Student: The site on this target, a DUF2288 domain-containing protein from Gammaproteobacteria, features a tryptophan on a strand, right beside a loop proline. The binder is an antibody Fv.

The target sequence is: MSSVPSRDELKAKLNLETSRIHWHDLQTYFARGQVVRVAPELDILEVAAELASDNKTRFQQWMQESKVGDVAADLAQAWYDRNAELWAVVIAPWVLVQDRSGRVLH

The starting design is: VH: QVELVQSGAEVKKPGESLKISCKGSGYTFTENNIGWVRQAPGKGLEWMGEIVPKRDYTEYSPSFQGQVTISADKSISTAYLQWSSLKASDTAMYYCARRGLIDLPLDYWGQGTLVTVSS VL: DIALTQPASVSGSPGQSITISCTGTSSNIGRNNYVSWYQQHPGKAPKLMIYEVSKRPSGVSNRFSGSKSGNTASLTISGLQAEDEADYYCSSIDSDTLHTVFGGGTKLTVL

Here is the predicted structure of the unmutated complex.
């Protein structure tokens, strides 16, 4: 009997814990460096699962490709000005966030 | 290769101010937090606090809140630890250390700065 | 106060294995995997030996291993060698405060 949940089981659990949050409510986490931006083309649940896993090779690759990483100052300001609504997943101490507003226009 | 190089040893008197430095190289300085760790003579390691250089934000251990100031100058990839008024009990070795991005260990350490405060 | 409890000293003979314990709470050891271990030789800066409970950085011998059970993390050094004589510190990040905590340190003597 496996004591470690399967990838699919982990993603299902994280999906139940995914929420919408406004950027103004994330300011303390942002100041502490705990906010991780996820590019709109990625599956945020897949990114969260990689961060939670023992092998973070794909997560590190996404960081090198700039698809996952810090929230740049100009983006943070833009999100602040409109109080952006973001999808969020918590993998303590991290808060992963994704702006999906562009997807709606397609 | 990642390297943290600290300023040299200091001999000070009680009441004097002091600012010591930690210069990072071999990585993008703003990507990682820099922590400061105190080690009194013959004693263990104590986490004093940590700066997030990209945010100019510092988190302090409760034991050191209000006792020191941690800061950084991103333009020269340098973190600082400073006292406005040194005490004899500040005599210790002070290390800076880089926080790993995802794995969160203190993965690279400076060589240490010995601060001696005596009359 | 010291947040993580380690034995003050341990000793072993060359070739033996020893284990150093690090006991904390649910918030700093039990519920998280950000336990690390540091080796410090006299007059030297600490060196990262183990991170995320059991992972070794590049260049660290596989004689060093880590584990965790409940609120206690352990560092095991097998095949003891004279150069292993040093102070060892555990460390973690508290899940509630997000502050780094260290153990009090353990002096390893190789006899």
């Amino acid at each position: 009997m496996s004591s470690v949940p399967s990838r699919d089981e982990l993603k299902a659990k994280l999906n139940l814990e995914t929420s919408r949050i406004h950027w103004h409510d994330l300011q303390t986490y942002f100041a502490r460096g705990q906010v991780v931006r996820v590019a709109p083309e990625l599956d945020i649940l897949e990114v969260a699962a990689e961060l939670a896993s023992d092998n973070k090779t794909r997560f590190q690759q996404w960081m090198q490709e700039s698809k996952v990483g810090d929230v740049a100052a100009d983006l943070a300001q833009a999100w602040y000005d409109r109080n952006a609504e973001l999808w969020a997943v918590v993998i303590a101490p991290w808060v992963l966030v994704q702006d999906r507003s562009g997807r709606v226009l397609h | 290769q990642v390297e943290l190089v600290q300023s040299g040893a200091e001999v000070k008197k009680p009441g004097e101010s002091l600012k010591i430095s930690c210069k990072g190289s071999g990585y993008t300085f703003t990507e990682n937090n820099i922590g400061w760790v105190r080690q009194a003579p013959g004693k263990g390691l104590e986490w004093m606090g940590e700066i997030v250089p990209k945010r100019d934000y510092t988190e302090y251990s409760p034991s050191f809140q209000g006792q020191v100031t941690i800061s950084a100058d991103k333009s020269i990839s340098t973190a600082y630890l400073q006292w406005s008024s040194l005490k004899a009990s500040d005599t210790a070795m002070y290390y800076c250390a880089r926080r790993g991005l995802i794995d969160l260990p203190l993965d690279y350490w400076g060589q240490g700065t010995l601060v001696t405060v005596s009359s | 106060d010291i947040a993580l409890t380690q034995p003050a000293s341990v000793s072993g003979s060359p070739g033996q294995s020893i284990t150093i314990s690090c006991t904390g709470t649910s918030s700093n050891i039990g519920r998280n995997n950000y336990v690390s271990w540091y080796q410090q030789h006299p007059g030297k800066a600490p060196k990262l030996m183990i991170y995320e409970v059991s992972k070794r950085p590049s260049g660290v011998s596989n004689r060093f291993s880590g584990s965790k059970s409940g609120n206690t993390a352990s560092l095991t050094i097998s095949g003891l060698q004279a150069e292993d004589e040093a102070d060892y510190y555990c460390s973690s990040i508290d899940s509630d405060t997000l502050h780094t905590v260290f153990g009090g340190g353990t002096k390893l003597t190789v006899l």

How should I read the comparisons?

Tutor: Every structure and binding effect here is computed, with none measured in a laboratory. Each step is compared with the working design, the best so far. H: and L: mark the binder's heavy and light chains, while target residues, such as that tryptophan, W94, have no prefix. Numbering runs sequentially along each chain.

Student: H:L104 in CDR-H3 rests against P93 and W94. With H:L104M, does predicted binding go up, go down or stay flat?

Tutor: Down. The variant has no reliable modelled placement, so its contacts are unknown. Branched leucine may fit those rings better than flexible methionine does, and it stays.

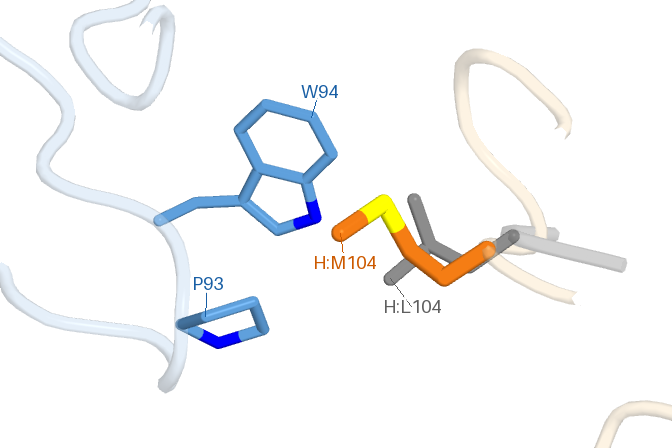
H:L104M is shown with the old side chain gray, the new one orange, and target residues P93 and W94 blue. Each close-up shows one of several predicted models, with close polar atoms joined by dashes; the discussion ignores those that don't recur across predictions.

Student: H:V52 in CDR-H2 touches R32. How would you categorise H:V52F?

Tutor: As affinity-enhancing in the prediction. Phenylalanine keeps R32 and reaches G33, while H:I102 picks up W94. Glycine leaves its backbone exposed, which probably suits a flat ring. The edit enters the working design.

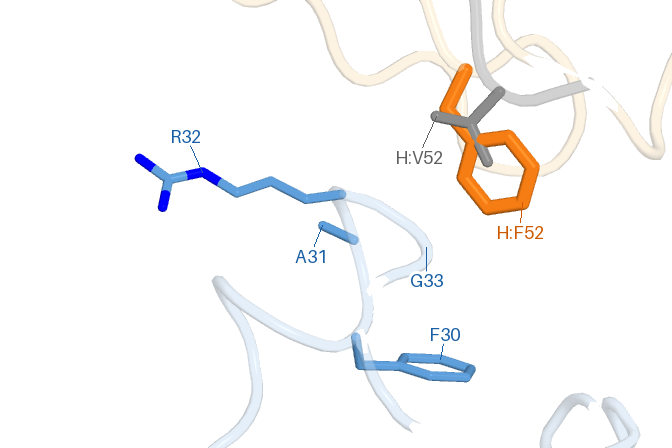
H:V52F is shown with target residues F30, A31, R32 and G33.

Student: L:S95 in CDR-L3 only grazes A92. Is L:S95L expected to enhance or reduce affinity?

Tutor: It is expected to enhance it. Leucine settles against A92, plausibly burying nonpolar surface that the short, polar serine leaves open. This edit is carried forward too.

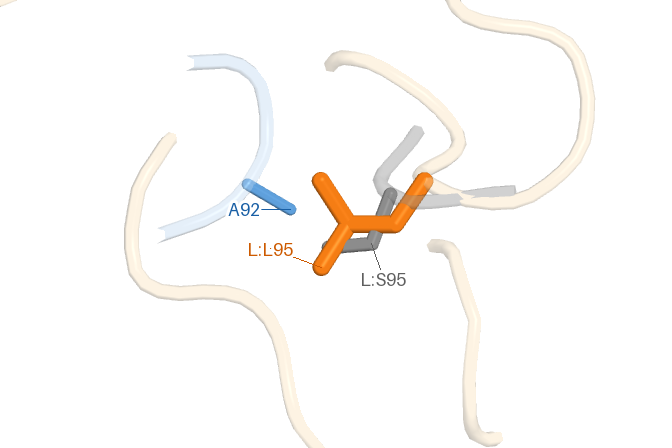
L:S95L is shown with target residue A92.

Student: H:L101 in CDR-H3 just brushes W94. Does H:L101V enhance binding?

Tutor: No, predicted binding is about the same. Valine is equally marginal against W94, so apparently neither side chain contributes much. The working design keeps leucine.

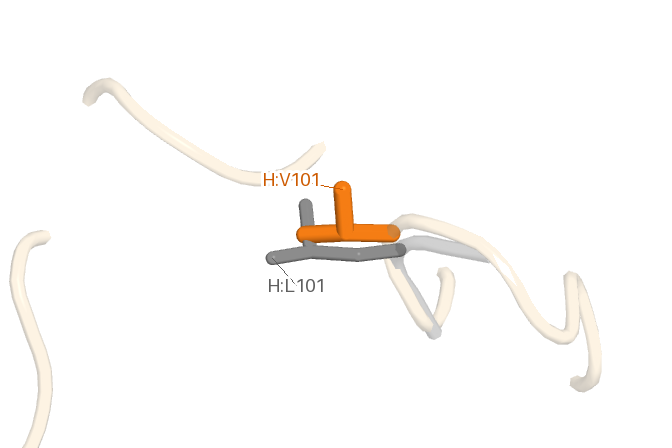
H:L101V is shown with no target residue near enough to draw.

Student: H:R55 in CDR-H2 lies against F30 and A31, hydrogen-bonds to the F30 backbone and forms a salt bridge with D70. Does H:R55L reduce affinity?

Tutor: Yes, predicted affinity falls sharply, and no trustworthy bound arrangement emerges. Leucine offers nonpolar surface but neither a charge nor a side-chain hydrogen-bond donor, which likely explains the loss. Arginine stays.

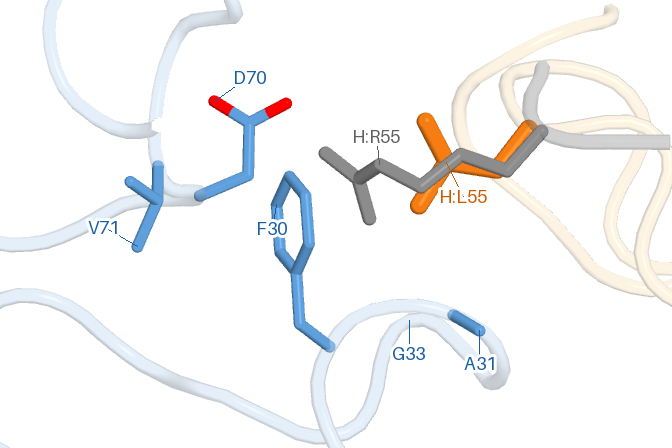
H:R55L is shown with target residues including F30, A31 and D70.

Student: H:R55F puts a ring in place of that same arginine, by F30, A31 and D70. Up, down or flat?

Tutor: Far down in the prediction, again with an uncertain placement. A broader hydrophobic face seems to be no substitute for arginine's polar interactions, so the edit is dropped.

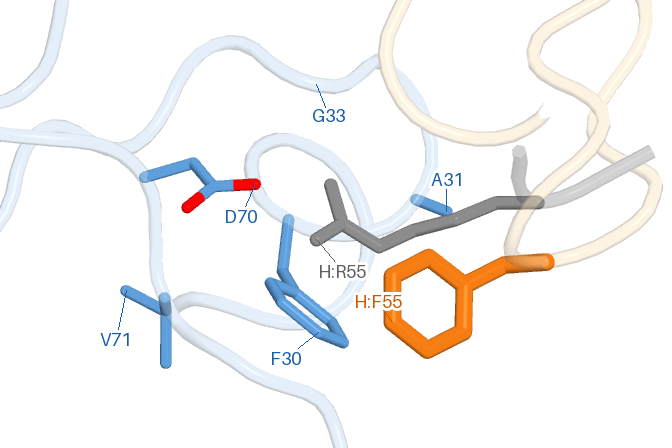
H:R55F is shown with target residues including F30, A31 and D70.

Student: Back at H:L101, with its faint touch on W94, which category does H:L101Y fall into?

Tutor: Strongly affinity-enhancing, as modelled. Tyrosine presses against both M63 and W94. Its neighbour H:I102 also gains contact with L51 and a hydrogen bond from its own backbone to W94. The ring probably fills spare room and helps seat the loop. It joins the working design.

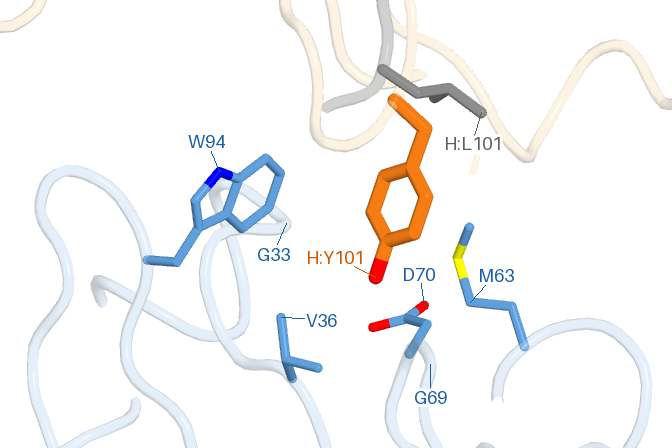
H:L101Y is shown with target residues including V36, M63 and W94.

Student: With H:Y101 now against M63 and W94, is H:Y101S expected to be enhancing or reducing?

Tutor: Expected to be reducing, by a large margin. Serine hardly reaches W94, and H:I102 loses its L51 contact and backbone hydrogen bond. A new bond from L:Y34 to W94 does not compensate. A hydroxyl without the ring appears insufficient, and tyrosine remains.

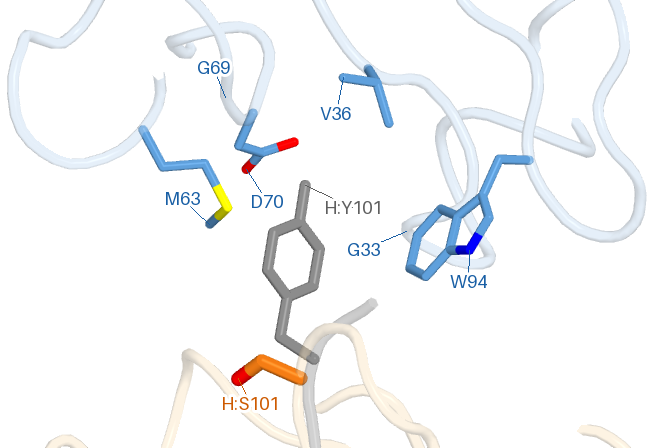
H:Y101S is shown with target residues including M63 and W94.

Student: H:F52 covers R32 and G33. Does H:F52W enhance binding?

Tutor: No, it greatly reduces predicted binding. Tryptophan keeps those partners and adds A31 and D70, and the like charges of H:E31 and D70 are no longer close. These contacts don't explain the result. Perhaps the larger ring crowds the site, but that is conjecture. Phenylalanine stays.

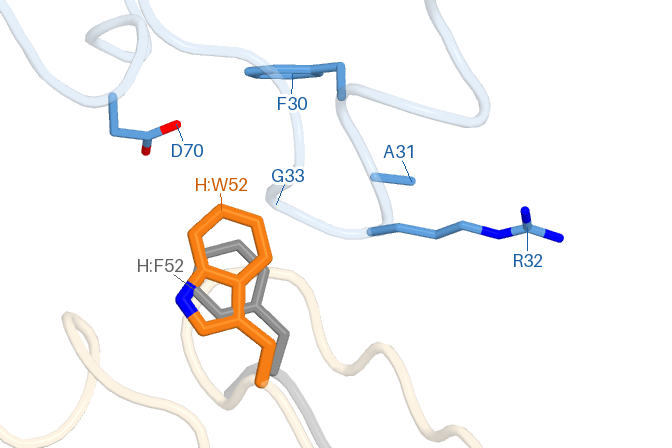
H:F52W is shown with target residues including A31, R32, G33 and D70.

Student: H:I102 in CDR-H3 nestles among L51, K56, F59, M63 and W94, with its backbone bonded to W94. Does H:I102D reduce affinity?

Tutor: Yes, the predicted loss is large, and the variant cannot be placed with confidence. Despite the nearby K56, this pocket is mostly hydrophobic, so stripping water from a carboxylate to bury it there is probably costly. Isoleucine is retained.

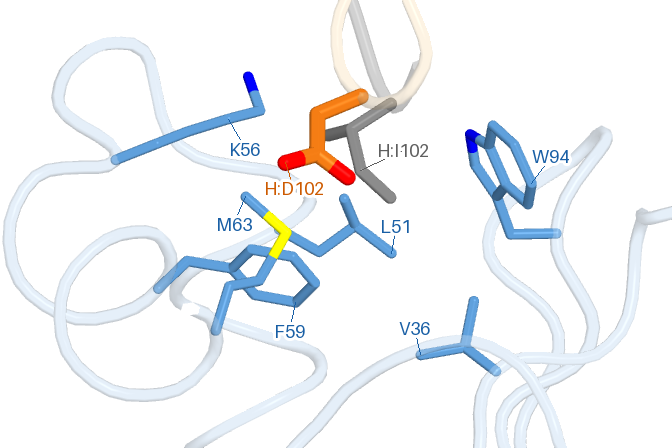
H:I102D is laid onto the earlier design's pose, with target residues including L51, F59, M63 and W94.

Student: H:F52A trades the ring on R32 and G33 for a methyl group. Is binding up, down or flat?

Tutor: Predicted to go down. Alanine makes no lasting target contact. Hydrogen bonds shift elsewhere: H:R55 swaps the V71 backbone for that of A31, H:Y101 gains the D70 backbone, and the bonds from H:I102 to W94 and L:Y34 to A92 disappear. The ring may help hold the wider interface in position, and it stays.

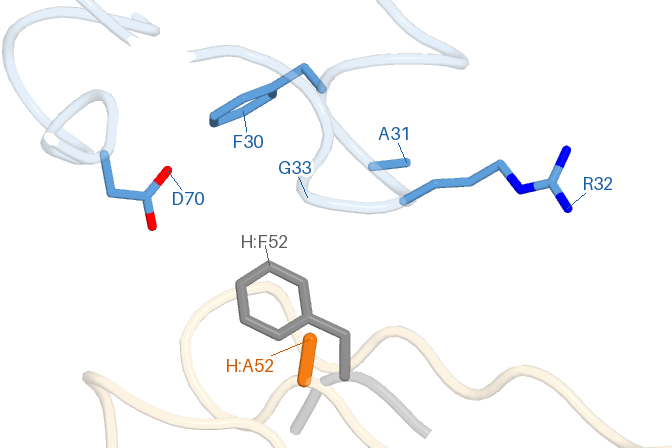
H:F52A is shown with target residues including R32 and G33.

Student: In the present working design, H:R55 bonds to the backbones of F30 and V71, touches F30 and A31, and pairs with D70. How would you classify H:R55V?

Tutor: As strongly affinity-reducing in the prediction, so it is set aside. Valine still touches F30 and A31 but makes none of arginine's polar contacts. H:K54 takes over the V71 bond, while H:I102 and L:Y34 lose their bonds to W94 and A92. This suggests that packing alone is too little here.

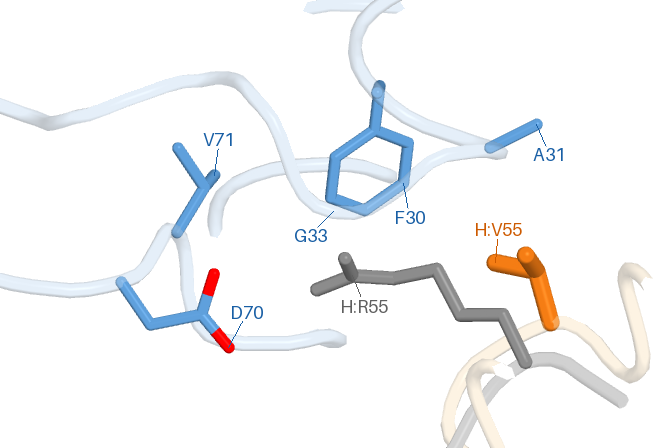
H:R55V is shown with target residues including F30, A31, D70 and V71.

Student: H:F52V puts the starting residue back where phenylalanine meets R32 and G33. Should we expect enhancement or reduction?

Tutor: A reduction in affinity is expected. Valine holds R32 but misses G33, and L:K55 stops packing against D54. The ring's extra reach seems to matter even with the other edits present, so the working design keeps it.

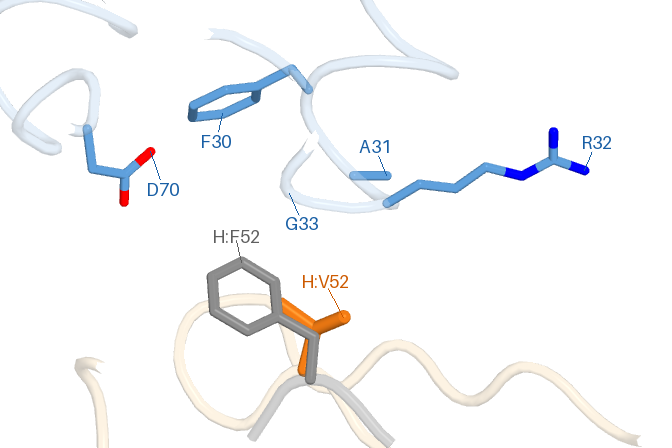
H:F52V is shown with target residues including R32 and G33.

Student: H:Y57 in CDR-H2 lies along A31 and R32 and hydrogen-bonds to R32. Does H:Y57I enhance binding?

Tutor: No, modelled binding is much weaker, with no dependable structure to inspect. Isoleucine lacks both the flat face and the hydroxyl. Either could matter, and this step cannot separate them. Tyrosine stays.

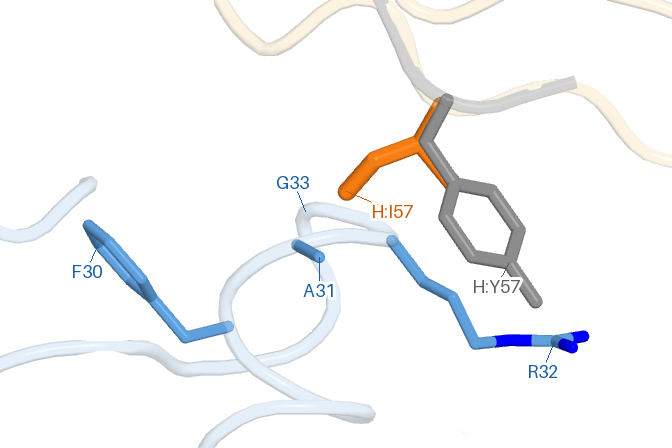
H:Y57I is laid onto the earlier design's pose, with target residues including A31 and R32.

Student: L:Y34 in CDR-L1 sits on P93 and hydrogen-bonds to the A92 backbone. Does L:Y34F reduce affinity?

Tutor: Yes, computed affinity drops steeply. Phenylalanine still sits on P93, but the bond to A92 is gone. Since only the hydroxyl is removed, that bond is the likely cause. The edit is not kept.

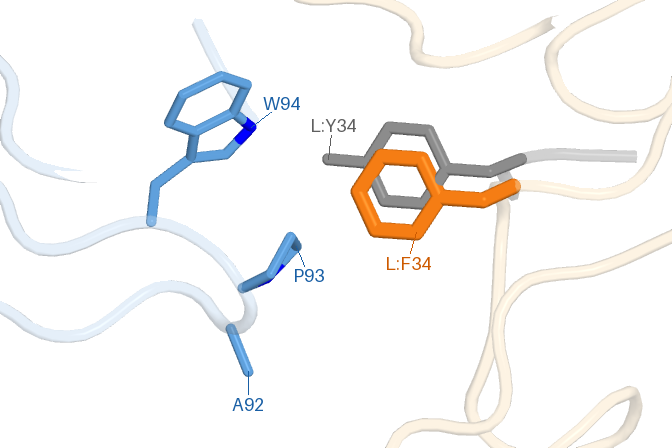
L:Y34F is shown with target residues A92, P93 and W94.

Student: H:Y101M replaces the ring against M63 and W94 with a flexible chain. Up, down or flat?

Tutor: Far down, by prediction. Methionine only skims those residues. H:I102 loses L51 and its backbone bond to W94, and L:Y34 bonds to W94 instead of A92. Taken with leucine, valine and serine, this suggests the position needs tyrosine's rigid bulk, so the working design is unchanged.

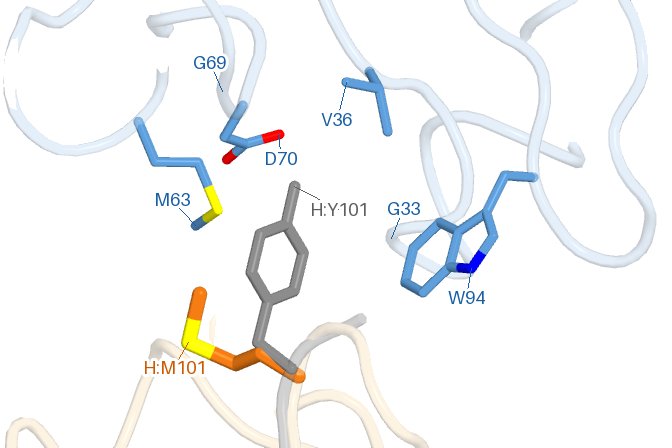
H:Y101M is shown with target residues including M63 and W94.

Student: H:R55 engages F30, A31, D70 and V71. What category is H:R55L in, now that H:Y101 is present?

Tutor: Strongly affinity-reducing again in the prediction, and its binding geometry is unresolved. The better CDR-H3 packing apparently cannot make up for the missing charge and hydrogen bonds. Arginine stays.

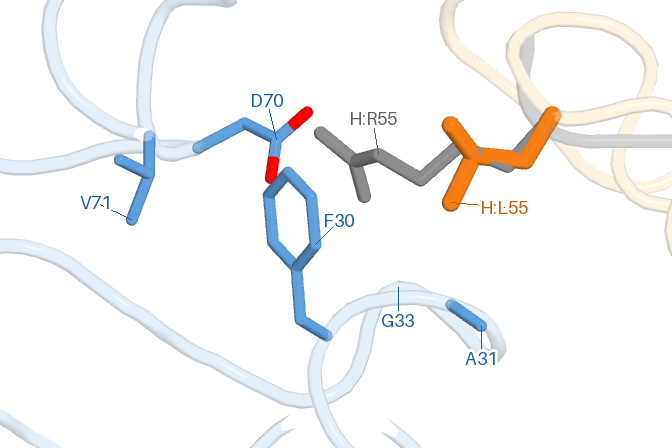
H:R55L is laid onto the earlier design's pose, with target residues including F30, A31, D70 and V71.

Student: Which design ranks highest overall?

Tutor: The one carrying H:V52F, H:L101Y and L:S95L. It is predicted to bind far better than the start, and its interface is modelled with confidence.

Its sequence is: VH: QVELVQSGAEVKKPGESLKISCKGSGYTFTENNIGWVRQAPGKGLEWMGEIFPKRDYTEYSPSFQGQVTISADKSISTAYLQWSSLKASDTAMYYCARRGYIDLPLDYWGQGTLVTVSS VL: DIALTQPASVSGSPGQSITISCTGTSSNIGRNNYVSWYQQHPGKAPKLMIYEVSKRPSGVSNRFSGSKSGNTASLTISGLQAEDEADYYCSSIDLDTLHTVFGGGTKLTVL

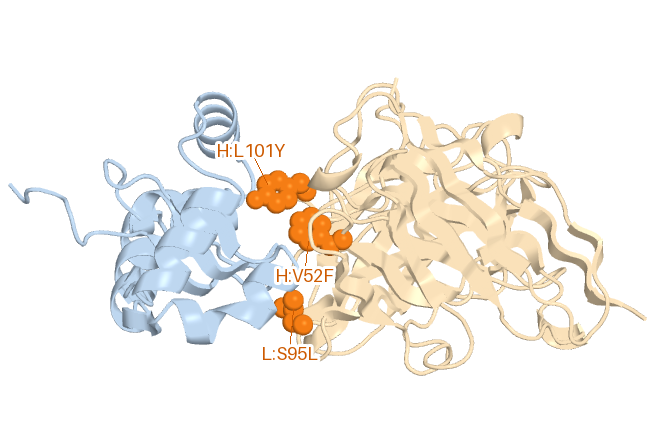
The whole final complex is shown with the target pale blue, the binder pale orange, and side chains that differ from the start as orange spheres.

Student: So what does this target want from a binder?

Tutor: Around W94, the predictions favor well-fitted hydrophobic groups: tyrosine at H:101 against M63 and W94, isoleucine at H:102 in the pocket by L51 and F59, and leucines at H:104 on P93 and W94 and at L:95 on A92. They also favor tyrosine at L:34, whose hydroxyl reaches the A92 backbone.

Around R32 and D70, they favor arginine at H:55 for its salt bridge and backbone hydrogen bonds, tyrosine at H:57, and phenylalanine at H:52, where both smaller and larger replacements fare worse. Salt bridges from H:K54 to D70, H:E59 to R32 and L:E52 to K56 also appear in the model, though no step tests them.

The predictions argue against aspartate in the hydrophobic pocket, nonpolar replacements for H:R55, small or aliphatic side chains in place of the interface rings, and removing the L:Y34 hydroxyl. They favor added bulk only where its shape suits the target's surface.